Side-chain chemistry of an antibody Fv against the molybdopterin synthase sulfur carrier subunit

The target, a bacterial molybdopterin synthase sulfur carrier subunit: MVTIHLFGMTKMLAGNQGTLSLSLHDGKRVKDLVSVIDAAYPKIGELLQKKKVLVSVNQEIAHEDLEVKDGDEIALLPPFAGGSEGC

The starting Fv: VH: QVQLQQSGPRLVRPSQTLSLTCAISGDSVSRTLVDWSWIRQSPSRGLEWLGRTFYFESWRNDYAVSVKSRITVNPDTSRNQFTLQLNSVTPEDTALYYCARIPWGSSYKDGNNKAYWGQGTLVTVSS VL: QSALTQPASVSGSPGQSITISCTGTSSDPDLYLLGNWYQQHPDKAPKVLLYEVNKRPSGVSSRFSGSKSGNTASLTISGLQAEDQADYHCSSVTLDDNLVFGGGTKLTVL

The two are predicted to dock like this:
């Protein structure tokens, strides 16, 4: 089980859930995670494929071959999701 | 502190190319989890997002549908800046042009996750 | 015309509450994820006022609040002050353009 943090439009497209819990059966790489998301949430999957939303692992943009480990901090980062001003 | 300083011509003739530069201090154009955008503002159209560049595995671009055929946004890592080129301008391209640093995500990671805007450049397109 | 409709102007007196609406014109509200508001004072760039419908960045007064119902987002300013006199822009995200803005609302404090 991995926990994924959602923000902005990805949160809204997931029914306002702030997190998703997903099981990865075929591997623990970012691309495996994206495949599970695409199957469960096709609109979020489309955003990931078009690079309108990126996967972050431990505050770094993650490429598809990166292996995800237990305790990793995973997020889907949409553009223009807001943020702090001037801090 | 991050600052975005704009430069470029204020008068452009119809059919020419509008070119603007946004110089970055206090940050790197190669910073991850942000994008570098151009946004313009006019009385008739309000605020319009034009396009962005950002780095993920390679440099990538997204452009607004209305200008996609005419726009290029390029990073310049050696000068720590990014540029706008808008080809074949008409008087409808007259606007106040802003560059902006737009972070990805929200309050998830507060630190360097801040938006910054340039001072604005009023560009007039006329004969 | 913008895909997001705002009133052109609103006014209020110091101490009053006002609300600015922002309504999407698309029949597919999932592609118009409303909830971002920008404040713009004269001769200044816009700055983020609210994001994700009702979240305030650090430094933004609790007098600013937001809500959403269907295709309409609302910005409410309570305890109106002279410094609130500014233009207010809502925004949303679409798949094709990443970011769209409303036409803006000029708030006058009388």
């Amino acid at each position: 089980m991995v926990t994924i943090h959602l923000f902005g439009m990805t949160k809204m497209l997931a029914g306002n859930q702030g997190t998703l819990s997903l099981s990865l059966h075929d591997g623990k790489r970012v691309k495996d995670l994206v495949s599970v998301i695409d199957a469960a949430y096709p609109k979020i999957g489309e955003l990931l494929q078009k690079k309108k939303v990126l996967v972050s692992v431990n505050q770094e943009i993650a490429h598809e071959d990166l292996e995800v480990k237990d305790g990793d901090e995973i997020a889907l980062l949409p553009p223009f999701a807001g943020g702090s001003e001037g801090c | 502190q991050v600052q975005l300083q704009q430069s470029g011509p204020r008068l452009v003739r119809p059919s020419q190319t509008l070119s603007l530069t946004c110089a970055i201090s206090g940050d790197s154009v190669s910073r991850t989890l942000v994008d570098w955008s151009w946004i313009r503002q006019s009385p008739s159209r309000g605020l319009e997002w034009l396009g962005r560049t950002f780095y993920f595995e390679s440099w990538r671009n997204d452009y607004a549908v209305s200008v996609k055929s005419r726009i290029t946004v390029n990073p310049d890592t050696s000068r720590n800046q990014f540029t706008l080129q808008l080809n074949s301008v008409t008087p409808e391209d007259t606007a106040l042009y802003y560059c902006a640093r737009i972070p990805w995500g929200s309050s998830y990671k507060d630190g360097n996750n801040k938006a910054y805007w340039g001072q604005g450049t009023l560009v007039t397109v006329s004969s | 015309q913008s895909a997001l409709t705002q009133p052109a102007s609103v006014s209020g007196s110091p101490g009053q509450s006002i609300t600015i609406s922002c309504t999407g014109t698309s029949s597919d509200p999932d592609l118009y994820l409303l909830g971002n508001w920008y404040q713009q004072h004269p001769d200044k760039a816009p700055k983020v006022l609210l994001y994700e419908v009702n979240k305030r960045p650090s430094g933004v007064s609790s007098r600013f609040s937001g809500s959403k119902s269907g295709n309409t987002a609302s910005l409410t300013i309570s305890g109106l002050q002279a410094e609130d006199q500014a233009d207010y822009h809502c925004s949303s995200v679409t798949l094709d353009d990443n970011l769209v803005f409303g036409g803006g609302t000029k708030l006058t404090v009388l």

The site includes a helical patch around target Met9, a basic loop at Lys51 and Lys52, a hydrophobic surface formed by Leu54, Ile61 and Leu77, and the tail running from Pro78 through Phe80 to the C-terminus. Numbering is sequential along each chain and follows no antibody scheme. All structures here are computed rather than measured, so every effect on binding is a prediction.

1. Heavy Glu57Ser shortens a CDR-H2 residue that rests against target His63. The variant is inferior to the starting design by the score and is set aside. The model cannot place it reliably, but serine plausibly lacks the reach to meet the histidine.

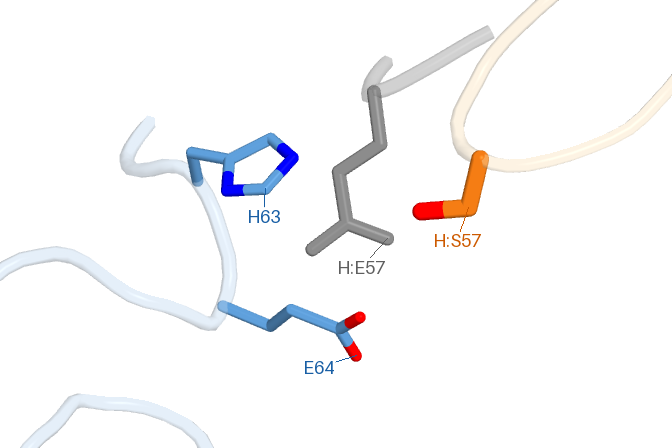
Heavy Glu57Ser beside target His63 and Glu64, with the old side chain gray, the new one orange and target residues blue. The close-ups each come from a single predicted structure, whose polar contacts are dashed; the discussion ignores those that don't recur across predictions.

2. Light Asp97Ser removes a charge from CDR-L3, where the aspartate has no consistent target contact. The mutation is predicted to be strongly beneficial and is carried forward. Light Ser97 lies against target Lys52, which loses its hydrogen bond to the backbone of light Leu95. Elsewhere, heavy Phe56 gains contact with target His63, light Asp30 with target Lys43, and light Leu33 with target Leu13. A small neutral residue may let the whole interface settle differently.

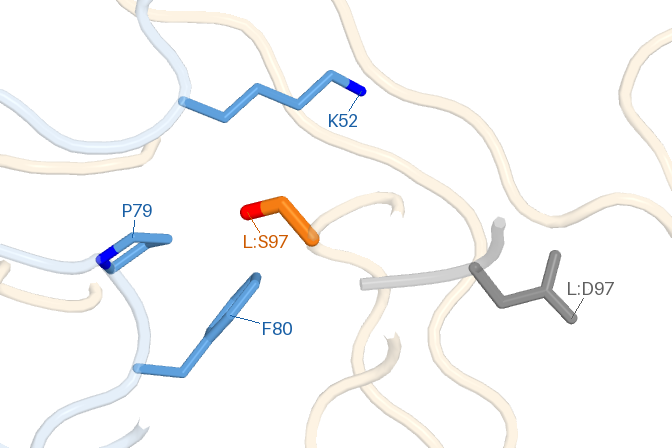
Overlay of light Asp97Ser near target Lys52, Pro79 and Phe80.

3. Heavy Phe54Tyr adds a hydroxyl to a CDR-H2 ring that only grazes target Lys51. The result is superior by the score and becomes the best design so far. The tyrosine hydrogen-bonds to the backbone of that lysine, which probably turns a loose contact into a directed one while preserving the ring.

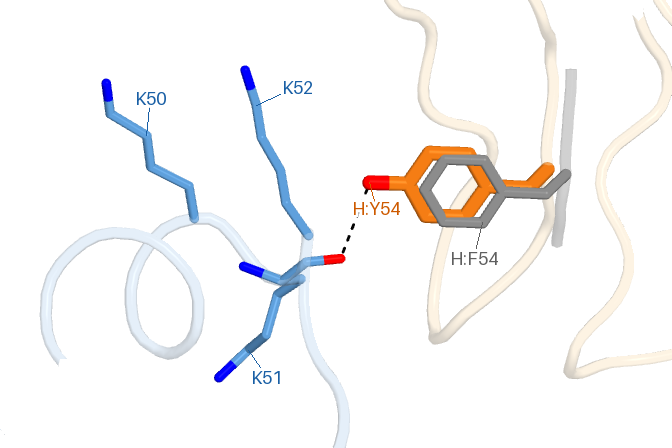
Heavy Phe54Tyr with target Lys50, Lys51 and Lys52.

4. Heavy Trp104Ser replaces a CDR-H3 indole nestled among target Lys52, Val53, Leu54, Pro78 and Pro79. It is predicted to destabilize the complex greatly, and tryptophan stays. No dependable binding geometry emerges; serine is presumably too small to cover this largely nonpolar surface.

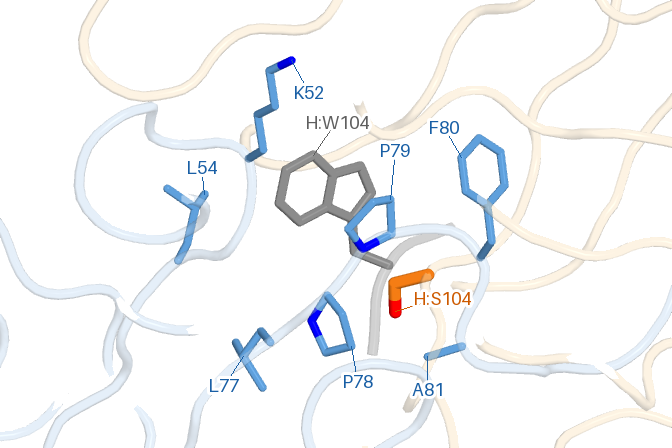
Overlay of heavy Trp104Ser near target Lys52, Leu54 and Leu77 through Ala81.

5. Heavy Trp104Pro puts a compact nonpolar ring in place of the same indole, between target Leu54 and the tail prolines. This variant is far inferior by the score and is dropped. Its placement is uncertain, but nonpolar character alone seems insufficient, and proline may also distort the loop.

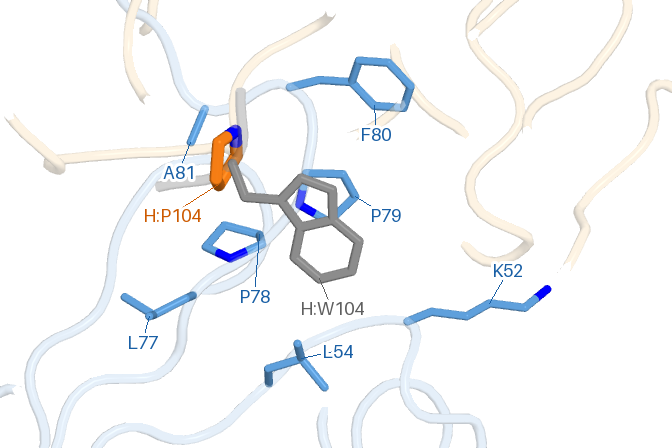
Overlay of heavy Trp104Pro near target Lys52, Leu54 and Leu77 through Ala81.

6. Light Tyr51Gly removes a framework side chain that lies against target Gly82. The mutation is predicted to be neutral and is not kept. Glycine makes no lasting contact. Heavy Tyr108 gains target Leu77, light Tyr32 takes over target Met9 and Met12 from light Leu33, and light Asp30 loses a salt bridge to target Lys43. These shifts may offset one another, or the ring may contribute little.

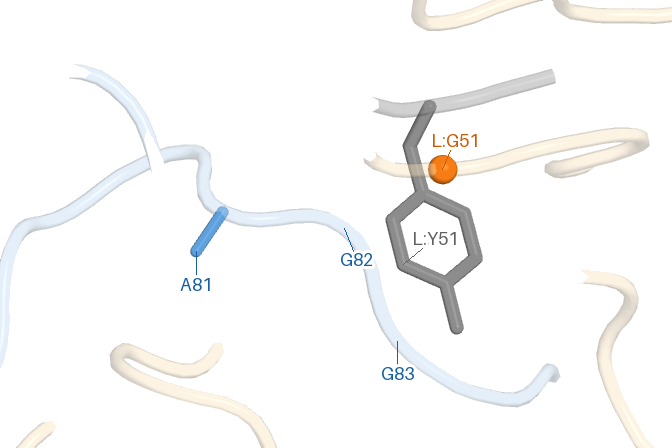
Light Tyr51Gly with target Ala81, Gly82 and Gly83.

7. Light Ser58Gln lengthens a CDR-L2 residue that brushes target Ser84. The score is essentially unchanged, so serine remains. Glutamine makes the same marginal contact, while light Leu33 loses touch with target Leu13. The position is probably too peripheral to distinguish these two polar side chains.

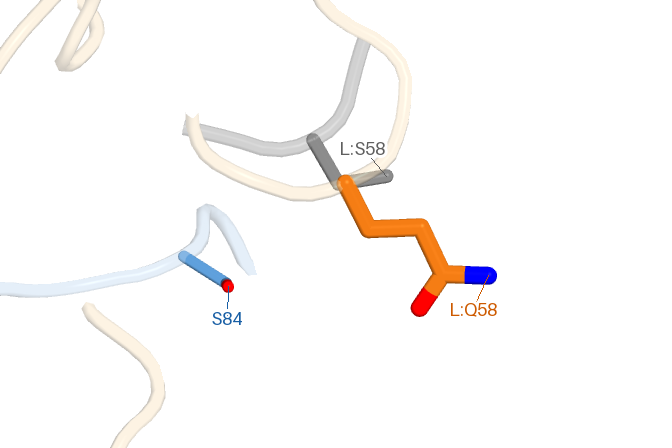
Light Ser58Gln beside target Ser84.

8. Heavy Trp104Asp introduces an acid where the indole covers target Lys52 through Leu54, Pro78 and Pro79. It is predicted to be severely deleterious and is discarded. The Fv adopts a different pose, with the aspartate only skimming target Phe80 through Ser84. Any attraction to the nearby lysine apparently cannot repay the lost packing.

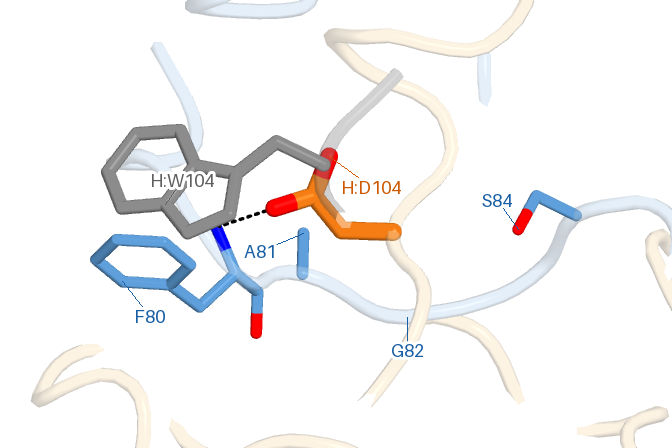
Overlay of heavy Trp104Asp near target Phe80, Ala81, Gly82 and Ser84.

9. Heavy Arg52Glu reverses the charge of a CDR-H2 residue that contacts target Pro79. By the score it is far inferior to the best design so far, and arginine is retained. The modeled complex is too uncertain to supply new contacts. Shorter reach, the negative charge or both could be responsible.

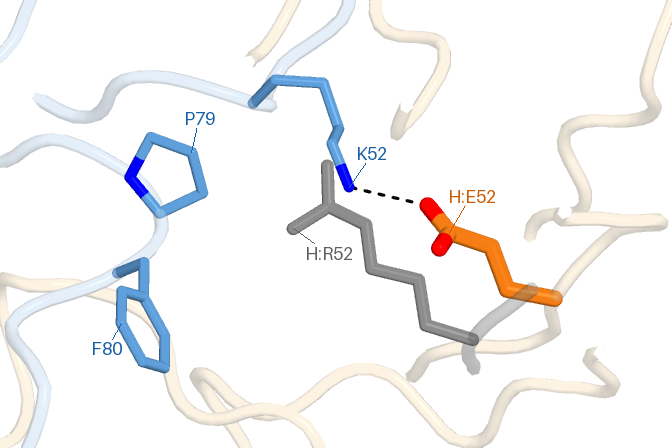
Heavy Arg52Glu with target Lys52, Pro79 and Phe80.

10. Heavy Arg60Gly removes a CDR-H2 side chain that lies alongside target Lys51. A large destabilization of the complex is predicted, and the mutation is rejected. There is no trustworthy pose to inspect, though lost packing and a more flexible backbone are reasonable explanations.

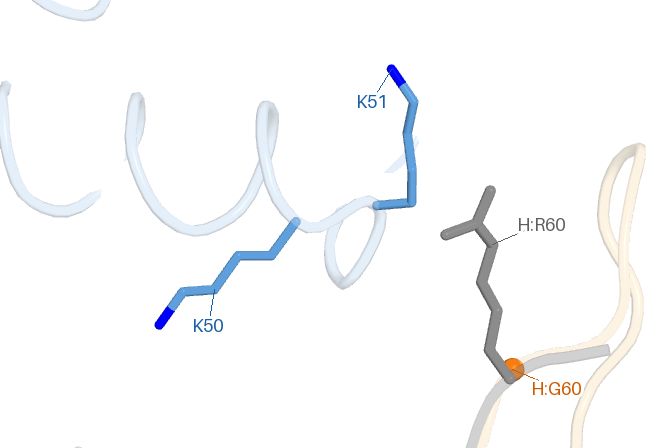
Overlay of heavy Arg60Gly near target Lys50 and Lys51.

11. Light Leu33Lys places a charge in CDR-L1, where leucine touches target Met9, Met12 and Leu13. The change is predicted to be strongly deleterious, so leucine stays. Lysine contacts target Gly8 and Met9 instead, and heavy Tyr108 picks up target Leu77. A charged group is probably costly beside this hydrophobic helix.

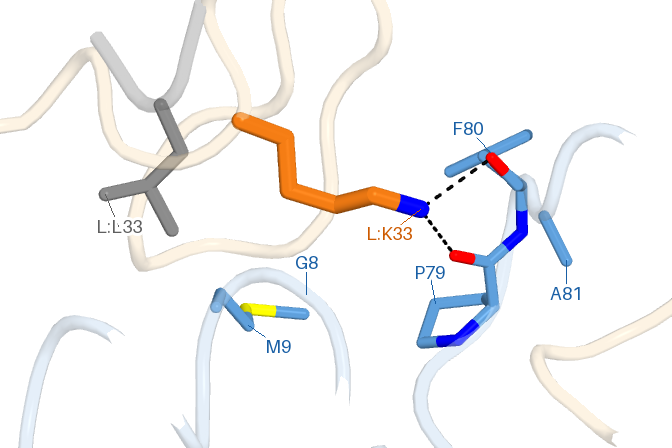
Overlay of light Leu33Lys near target Gly8, Met9 and Pro79 through Ala81.

12. Heavy Arg60Leu exchanges the arginine against target Lys51 for a branched hydrocarbon. The variant is inferior by the score and is not adopted. Leucine maintains the contact, heavy Glu57 forms a salt bridge with the same lysine, and heavy Tyr108 reaches target Phe7, but light Asp30 loses its bridge to target Lys43. The penalty is milder than with glycine, suggesting that bulk supplies part of what arginine offers.

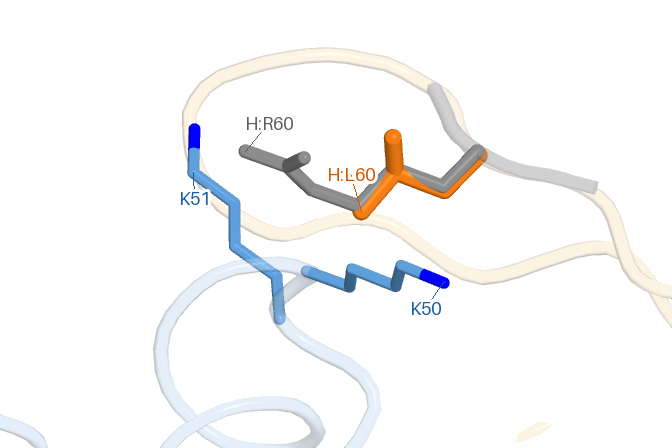
Heavy Arg60Leu with target Lys50 and Lys51.

13. Heavy Glu57Asp takes one methylene from a glutamate that now both touches and hydrogen-bonds to target His63. It is predicted to destabilize the complex severely, and glutamate is kept. Aspartate makes only glancing contact with target Lys51 and His63, and the hydrogen bond is gone. Heavy Leu33 gains target Leu54, heavy Phe56 gains target Ala62, and light Tyr32 replaces light Leu33 at target Leu13. Together with the serine variant, this suggests that reach matters and charge alone is not enough.

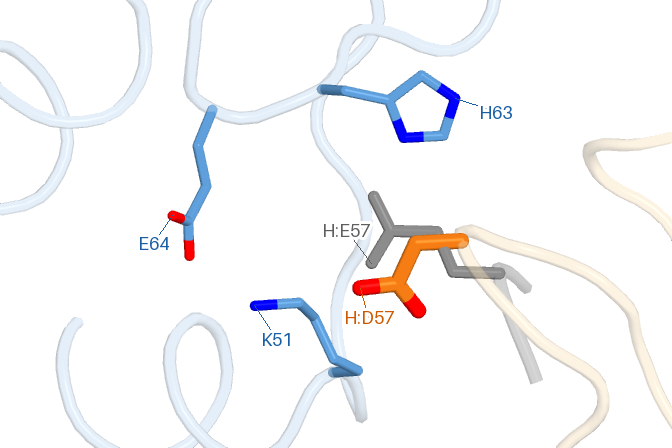
Heavy Glu57Asp with target Lys51, His63 and Glu64.

14. Light Tyr32Val substitutes a small hydrophobic residue for a CDR-L1 tyrosine that has no persistent target contact in the best design so far. The mutation is predicted to be beneficial and is carried forward. Valine meets target Met9, Met12 and Leu13, while light Leu34 gains target Gly8 and Met9, and heavy Lys109 gains target Gln59. Light Leu33 gives up both methionines, and light Asp30 its salt bridge to target Lys43. The compact side chain likely fits the helix more readily than tyrosine does.

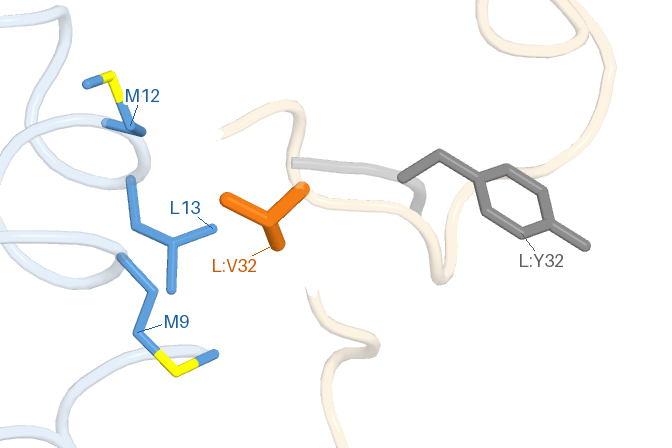
Light Tyr32Val with target Met9, Met12 and Leu13.

15. Heavy Trp104Asp is tried in this new background, where the indole still contacts target Lys52 through Leu54, Pro78 and Pro79. The variant is far inferior by the score and is discarded. It cannot be positioned with confidence, and the improved light chain apparently does not relieve the need for a large ring here.

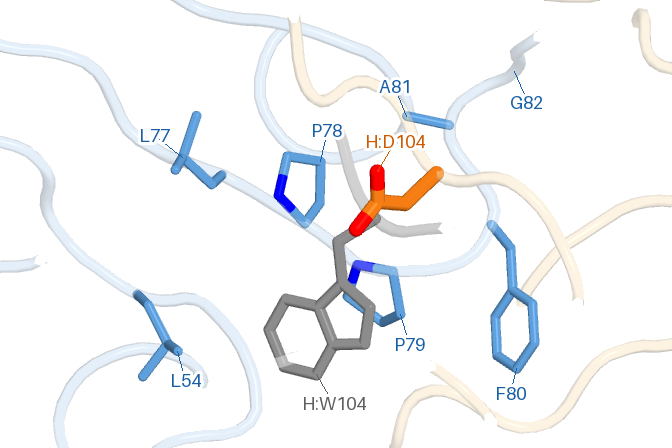
Overlay of heavy Trp104Asp near target Leu54 and Leu77 through Gly82.

The best design overall combines light Asp97Ser, heavy Phe54Tyr and light Tyr32Val. It is far superior to the start by the score, and its interface is predicted with confidence.

Its sequence: VH: QVQLQQSGPRLVRPSQTLSLTCAISGDSVSRTLVDWSWIRQSPSRGLEWLGRTYYFESWRNDYAVSVKSRITVNPDTSRNQFTLQLNSVTPEDTALYYCARIPWGSSYKDGNNKAYWGQGTLVTVSS VL: QSALTQPASVSGSPGQSITISCTGTSSDPDLVLLGNWYQQHPDKAPKVLLYEVNKRPSGVSSRFSGSKSGNTASLTISGLQAEDQADYHCSSVTLDSNLVFGGGTKLTVL

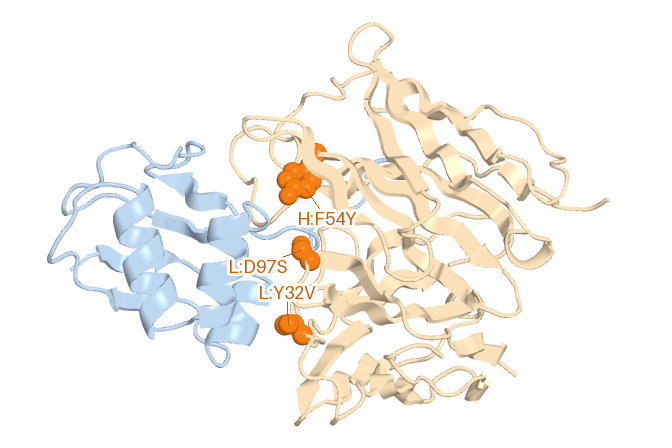
The final complex, with the target pale blue, the binder pale orange and the side chains that differ from the start as orange spheres.

On the heavy chain, the predictions favor a large aromatic, Trp104, against target Lys52 through Leu54 and the tail prolines. In CDR-H2 they favor Tyr54 for its hydrogen bond to the backbone of target Lys51, along with long polar side chains: heavy Arg52 at target Pro79, heavy Glu57 at target His63 and heavy Arg60 at target Lys51.

On the light chain, they favor small, neutral Ser97 beside target Lys52 and an aliphatic CDR-L1, with Val32 facing target Met9, Met12 and Leu13. Light positions 51 and 58 tolerate the substitutions tried. The final model also surrounds target Phe80 with heavy Trp49 and Ile102 and light Val93 and Leu99, although no trial tests these. The changes predicted to be worth avoiding are shrinking heavy Trp104, shortening heavy Glu57 or Arg60, reversing the charge of heavy Arg52, and putting lysine at light position 33.